# Designing a nanobody against diacetyl reductase

The target was diacetyl reductase ((S)-acetoin forming) from Agaricomycetes.

Target sequence: MSSPTRVAIVTGAALGLGRAIALRLAADGLHVVVNDLPKQKDNLEALVKEIEATGSRAAPFIADVTVEENVKNLVAFAVSTFGGLDVMVANAGTAFVKSILDTTLEDVDGLFNINFRAAFLSYKYAAKQMIAQGRGGRIIGAASAVAKKGFPFMSTYSATKFAIRALTQSAAQEWGAYGITVNAYCPGIIWTPLIEALGASLASVVGQADADPKEMWAKSCSLGRIGEPNDIAGYVSFLASKDSGFITGQSTLVDGGSLFD

Starting nanobody, numbered sequentially along the chain: EVQLVESGGGLVQPGGSLTLSCAASGFTNHILLMAWYRQAPGKKRELVAGIFDDGFKFYMDSVKGRFTISRDNAKNSVYLQMNSLRAEDTAVYYCAAIDLYDVEYVYWGQGTLVTVSS

All structures and binding effects described here were predicted by computation, and none was measured in a laboratory.

## CDR2, CDR3 and the target helix beginning at Pro193

The first trial made the replacement F52L in CDR2. The binder bearing it was predicted to stick to the target worse than the starting design, which remained the template, the design on which the next replacement was made. Binder Phe52 had rested against target Leu198, whereas the leucine could not be placed reliably. A smaller, branched side chain may have been a poor substitute for a broad aromatic ring.

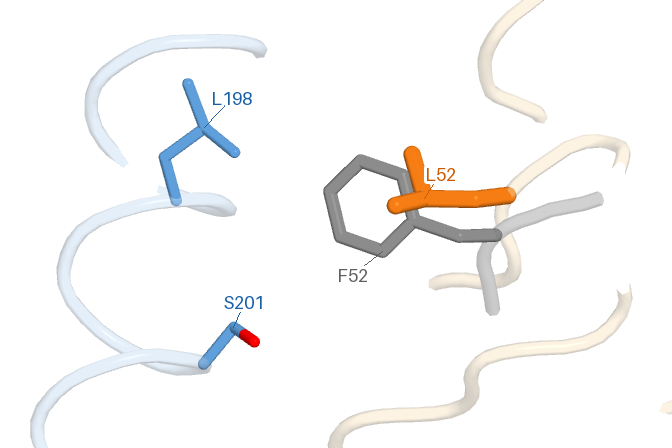
F52L beside target Leu198 and Ser201, with the old side chain in gray, the new one in orange and target residues in blue. These views use one predicted model apiece and draw its polar contacts as dashes; the text counts only contacts that most of the models share.

In silico, V106L in CDR3 made little difference to affinity, and the template kept its valine. Binder Val106 had lain against target Pro193, and the position of the leucine was uncertain. The site seemed to tolerate a slightly larger hydrophobic residue without benefiting from it.

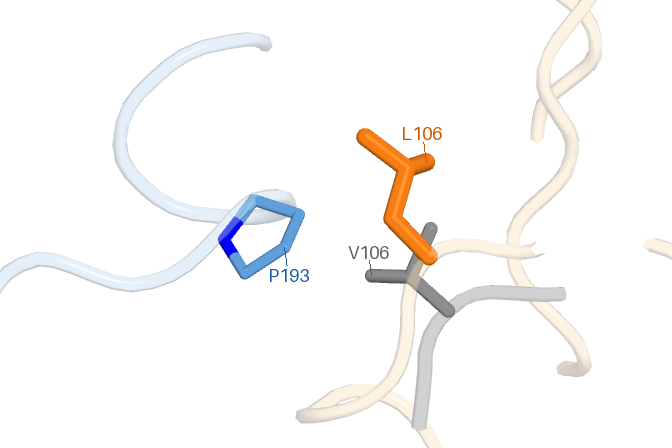
V106L shown with target Pro193.

## CDR3 and the target loop from Thr94 to Val97

With L100R in CDR3, the binder's predicted grip on the target tightened, and this variant became the template. Binder Leu100 had made a hydrophobic contact with target Phe96, while the arginine formed a hydrogen bond to the backbone of target Val97. Arginine carries hydrogen-bond donors at the end of a long, flexible chain, so the gain plausibly came from reaching the polar main chain of this loop.

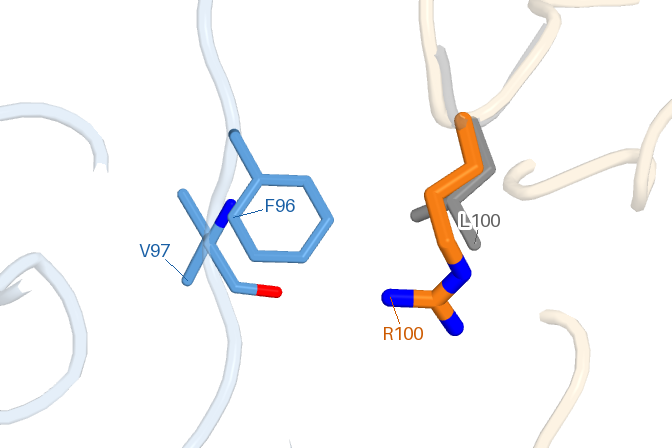
L100R shown with target Phe96 and Val97.

The computed outcome of E104L, also in CDR3, was a complex of about the same stability, so the replacement was not kept. Binder Glu104 had only grazed target Leu15, whereas the leucine settled against target Thr94 and Ala95. Hydrogen bonds appeared from binder Tyr37, Tyr101 and Asp102 to target Glu196, Lys98 and Thr94, respectively, and binder Asp61 lost touch with target Ala209. A richer set of contacts did not amount to a better design.

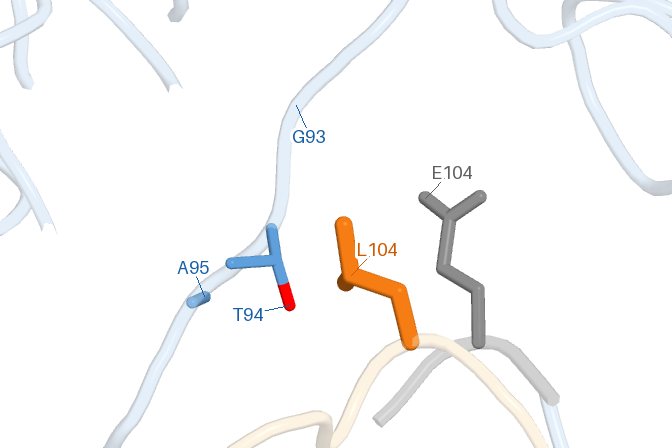
E104L shown with target Gly93, Thr94 and Ala95.

## The surfaces around target Leu198, Leu194 and Lys39

Per the model, F52R in CDR2 probably impaired recognition of the target severely, and the template was retained. Binder Phe52 had covered target Ala197 and Leu198, and no dependable placement emerged for the arginine. These nonpolar side chains offer nothing to compensate a charge withdrawn from water. Together with F52L, the result suggested a preference for an aromatic ring here.

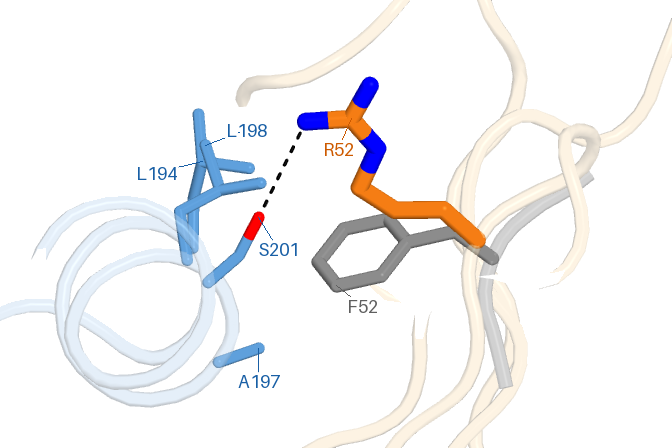
F52R shown with target Leu194, Ala197, Leu198 and Ser201.

The next trial made V103K in CDR3, and the variant's predicted affinity seemed lower than the template's. Binder Val103, which was kept, had nestled against target Ala95 and Leu194, linking the loop to the helix. The lysine's position was unresolved, but a long, charged side chain presumably suited this nonpolar spot less well than a compact hydrophobic one.

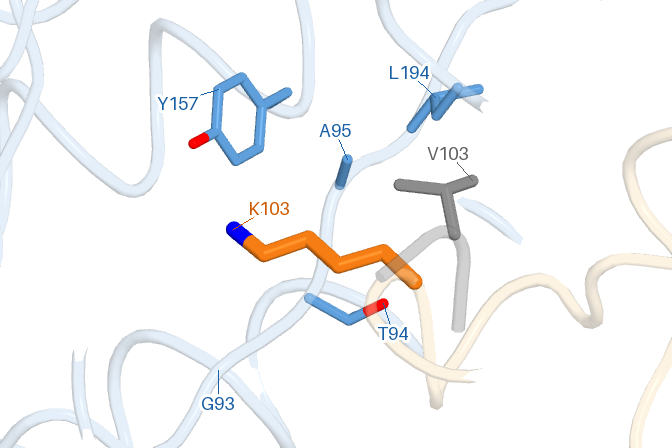
V103K shown with target Gly93, Thr94, Ala95, Tyr157 and Leu194.

The binder bearing D102Q in CDR3 was predicted to hold the target less well than the template, and it was set aside. Binder Asp102 had formed a salt bridge with target Lys39. The glutamine could not be located with confidence. Its amide can make hydrogen bonds but carries no charge, so losing the attraction to the lysine was a likely cause.

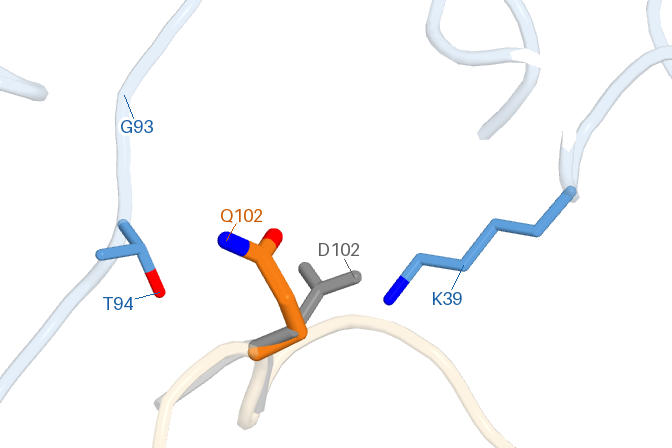
Binder D102Q, with the variant laid onto the earlier design's pose, beside target Lys39, Gly93 and Thr94.

## CDR2 between the target helix and loop

In silico, F52W raised the expected affinity by a large margin, and it joined L100R in the template. Binder Trp52 preserved the phenylalanine's contacts with target Ala197 and Leu198, extended to Leu194 and formed a hydrogen bond with Ser201. Elsewhere, binder Asp61 parted from target Ala209.

Tryptophan offers a wider aromatic face than phenylalanine, along with a ring NH that can donate a hydrogen bond. That combination appeared to suit a hydrophobic helix surface bordered by a serine, and neither leucine nor arginine could have supplied it.

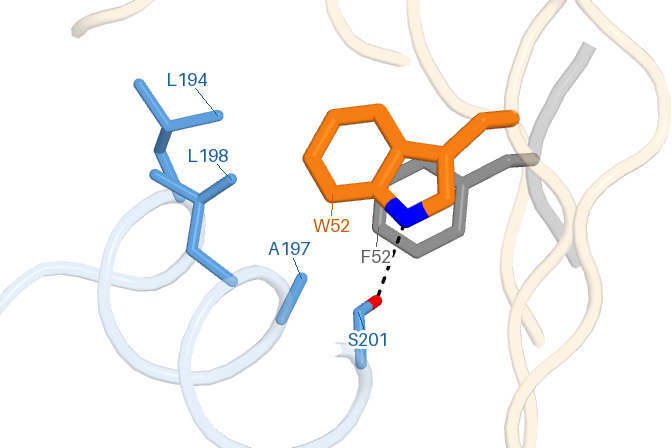
F52W shown with target Leu194, Ala197, Leu198 and Ser201.

The modelled grip of the D54W variant tightened, and this CDR2 replacement was carried forward too. Binder Asp54 had made no lasting contact with the target, but the tryptophan lay against target Val97, Lys98 and Asp102. The large ring probably helped by reaching surface that the short aspartate had left uncovered.

Other contacts shifted as well. Binder Trp52 traded target Leu198 for Val97, binder Ile98 reached target Pro193, and binder Asp99 gained a salt bridge with target Lys39. Binder Phe58 left target Ser201, and binder Tyr101 lost its backbone hydrogen bond to target Thr94. The benefit may therefore have involved more than the new ring's own contacts.

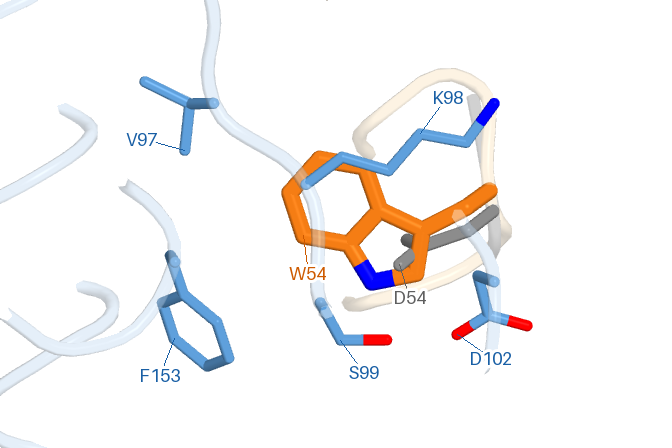
D54W, with the old binder laid onto the new pose, beside target Val97, Lys98, Ser99, Asp102 and Phe153.

## CDR3 beside target Pro193 and Leu15

The predicted outcome of I98L in CDR3 was essentially unchanged stability of the complex, and isoleucine stayed. Both isomers rested on target Pro193 and Leu194, suggesting that hydrophobic bulk mattered more here than where the side chain branched. A new salt bridge between binder Asp53 and target Lys98 brought no evident net benefit.

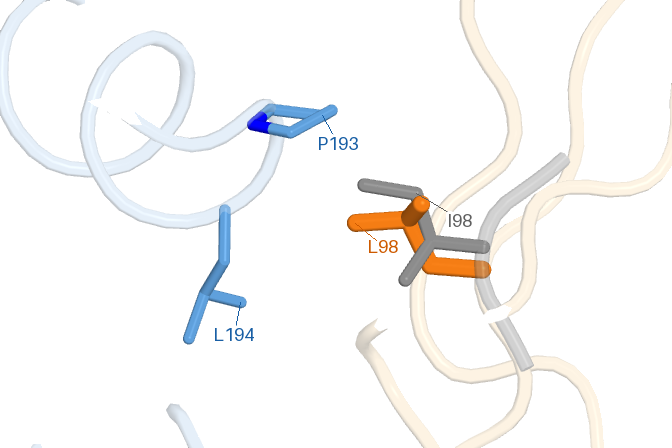
I98L shown with target Pro193 and Leu194.

E104L was then tried on the template carrying Trp52 and Trp54. Per the model, it probably left recognition of the target intact, and it was not adopted. This time glutamate and leucine both leaned on target Leu15, while the variant lacked a backbone hydrogen bond between binder Arg100 and target Thr94. On both templates, the charge at binder position 104 appeared dispensable.

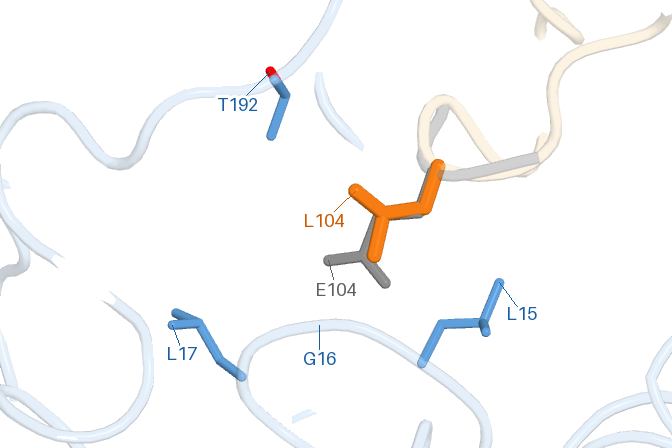
E104L shown with target Leu15, Gly16, Leu17 and Thr192.

## CDR2 beside target Ala200 and Val97

For F58L in CDR2, predicted affinity seemed far lower than the template's, so phenylalanine stayed. Binder Phe58 had sat on target Ala197 and Ala200, and the leucine touched these as well as Ser201. Binder Met60 lost target Pro213, binder Arg100 moved away from target Lys98 and met Phe96, and binder Tyr105 reached target Leu15.

These contacts did not readily explain so large a drop. One possibility was that a flat ring covered the shallow, alanine-lined face of the helix more closely than a branched side chain could.

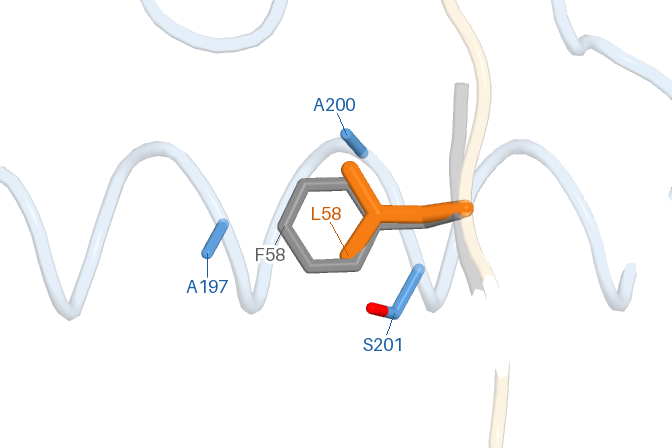
F58L shown with target Ala197, Ala200 and Ser201.

The binder bearing W54S was predicted to stick far worse than the template, which kept its tryptophan. Binder Trp54 had engaged target Val97, Lys98 and Asp102, but the serine found no steady partner. Binder Trp52, Phe58 and Tyr105 picked up target Leu198, Ser201 and Leu15, respectively, apparently without making up the loss. Since serine is also uncharged, the earlier gain from D54W probably reflected adding the ring more than removing the acid.

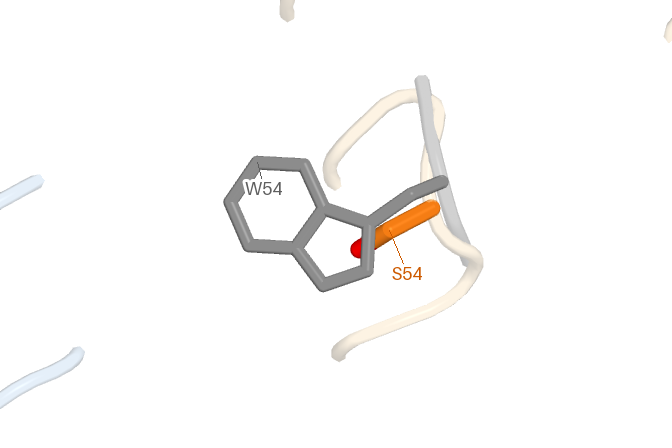
W54S, with the old binder laid onto the new pose and no target residue close enough to be drawn.

## Acidic binder residues near target Lys39 and Lys98

In silico, D99E in CDR3 left affinity about where it had been, and the template did not change. Both aspartate and glutamate formed a salt bridge with target Lys39, whose flexible side chain could presumably accommodate either length. Gains elsewhere, including a salt bridge from binder Asp53 to target Lys98, came with losses such as the contact of binder Val103 with target Ala95.

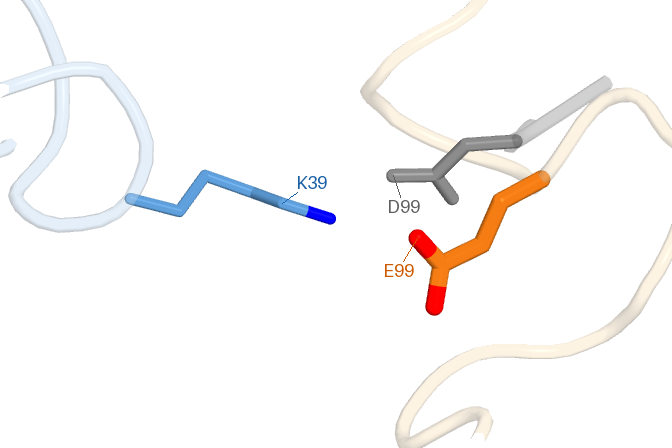
D99E shown with target Lys39.

With D53L in CDR2, the predicted grip loosened greatly, and the replacement was discarded. Binder Asp53 had only brushed target Lys98, and the leucine made no persistent contact. Binder Arg100 lost its backbone hydrogen bond to target Thr94, yet other changes looked favorable, including a salt bridge from binder Asp102 to target Lys39. The contacts did not account for the size of the loss. The aspartate may have helped shape CDR2 or attracted the nearby lysine.

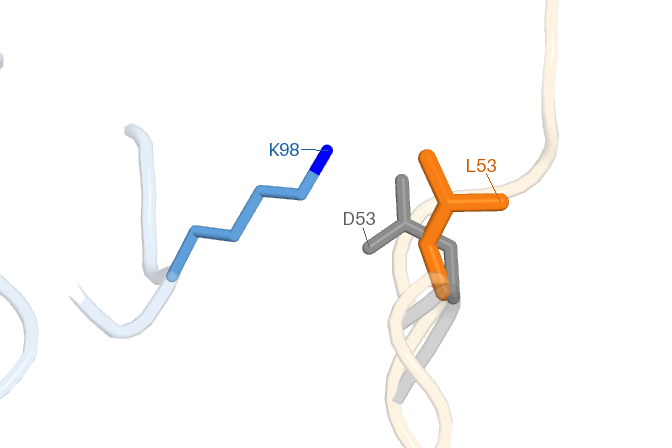
D53L shown with target Lys98.

## The interface as a whole

The best design combined F52W, D54W and L100R. It was predicted to bind far better than the starting nanobody, with moderate confidence in the modelled interface.

Final sequence: EVQLVESGGGLVQPGGSLTLSCAASGFTNHILLMAWYRQAPGKKRELVAGIWDWGFKFYMDSVKGRFTISRDNAKNSVYLQMNSLRAEDTAVYYCAAIDRYDVEYVYWGQGTLVTVSS

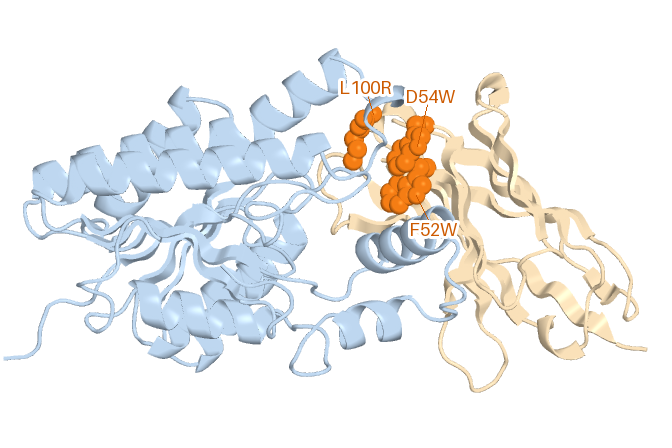
The whole final complex, with the target in pale blue, the binder in pale orange and the side chains that differ from the start as orange spheres.

The predictions favored large aromatic side chains in CDR2. Binder Trp52 spanned target Val97, Leu194 and Ala197 and hydrogen-bonded to Ser201, binder Trp54 covered target Val97, Lys98 and Asp102, and binder Phe58 lay over the helix alanines. Binder Phe56 also met target Phe153, Ser201 and Val205, although it was never varied.

In CDR3, they favored arginine over leucine at position 100, valine over lysine at 103 and aspartate over glutamine at 102. Some partners changed along the way: in the final model, binder Arg100 formed a salt bridge with target Asp107, and binder Asp99 held the bridge to target Lys39, while binder Asp102 touched that lysine and hydrogen-bonded to target Gln40. Binder positions 98, 99 and 106 tolerated conservative replacements, and 104 accepted glutamate or leucine.

The predictions argued against smaller, nonaromatic side chains at binder positions 52, 54 and 58, against positive charge on the nonpolar surfaces facing 52 and 103, and against giving up the aspartates at 53 and 102.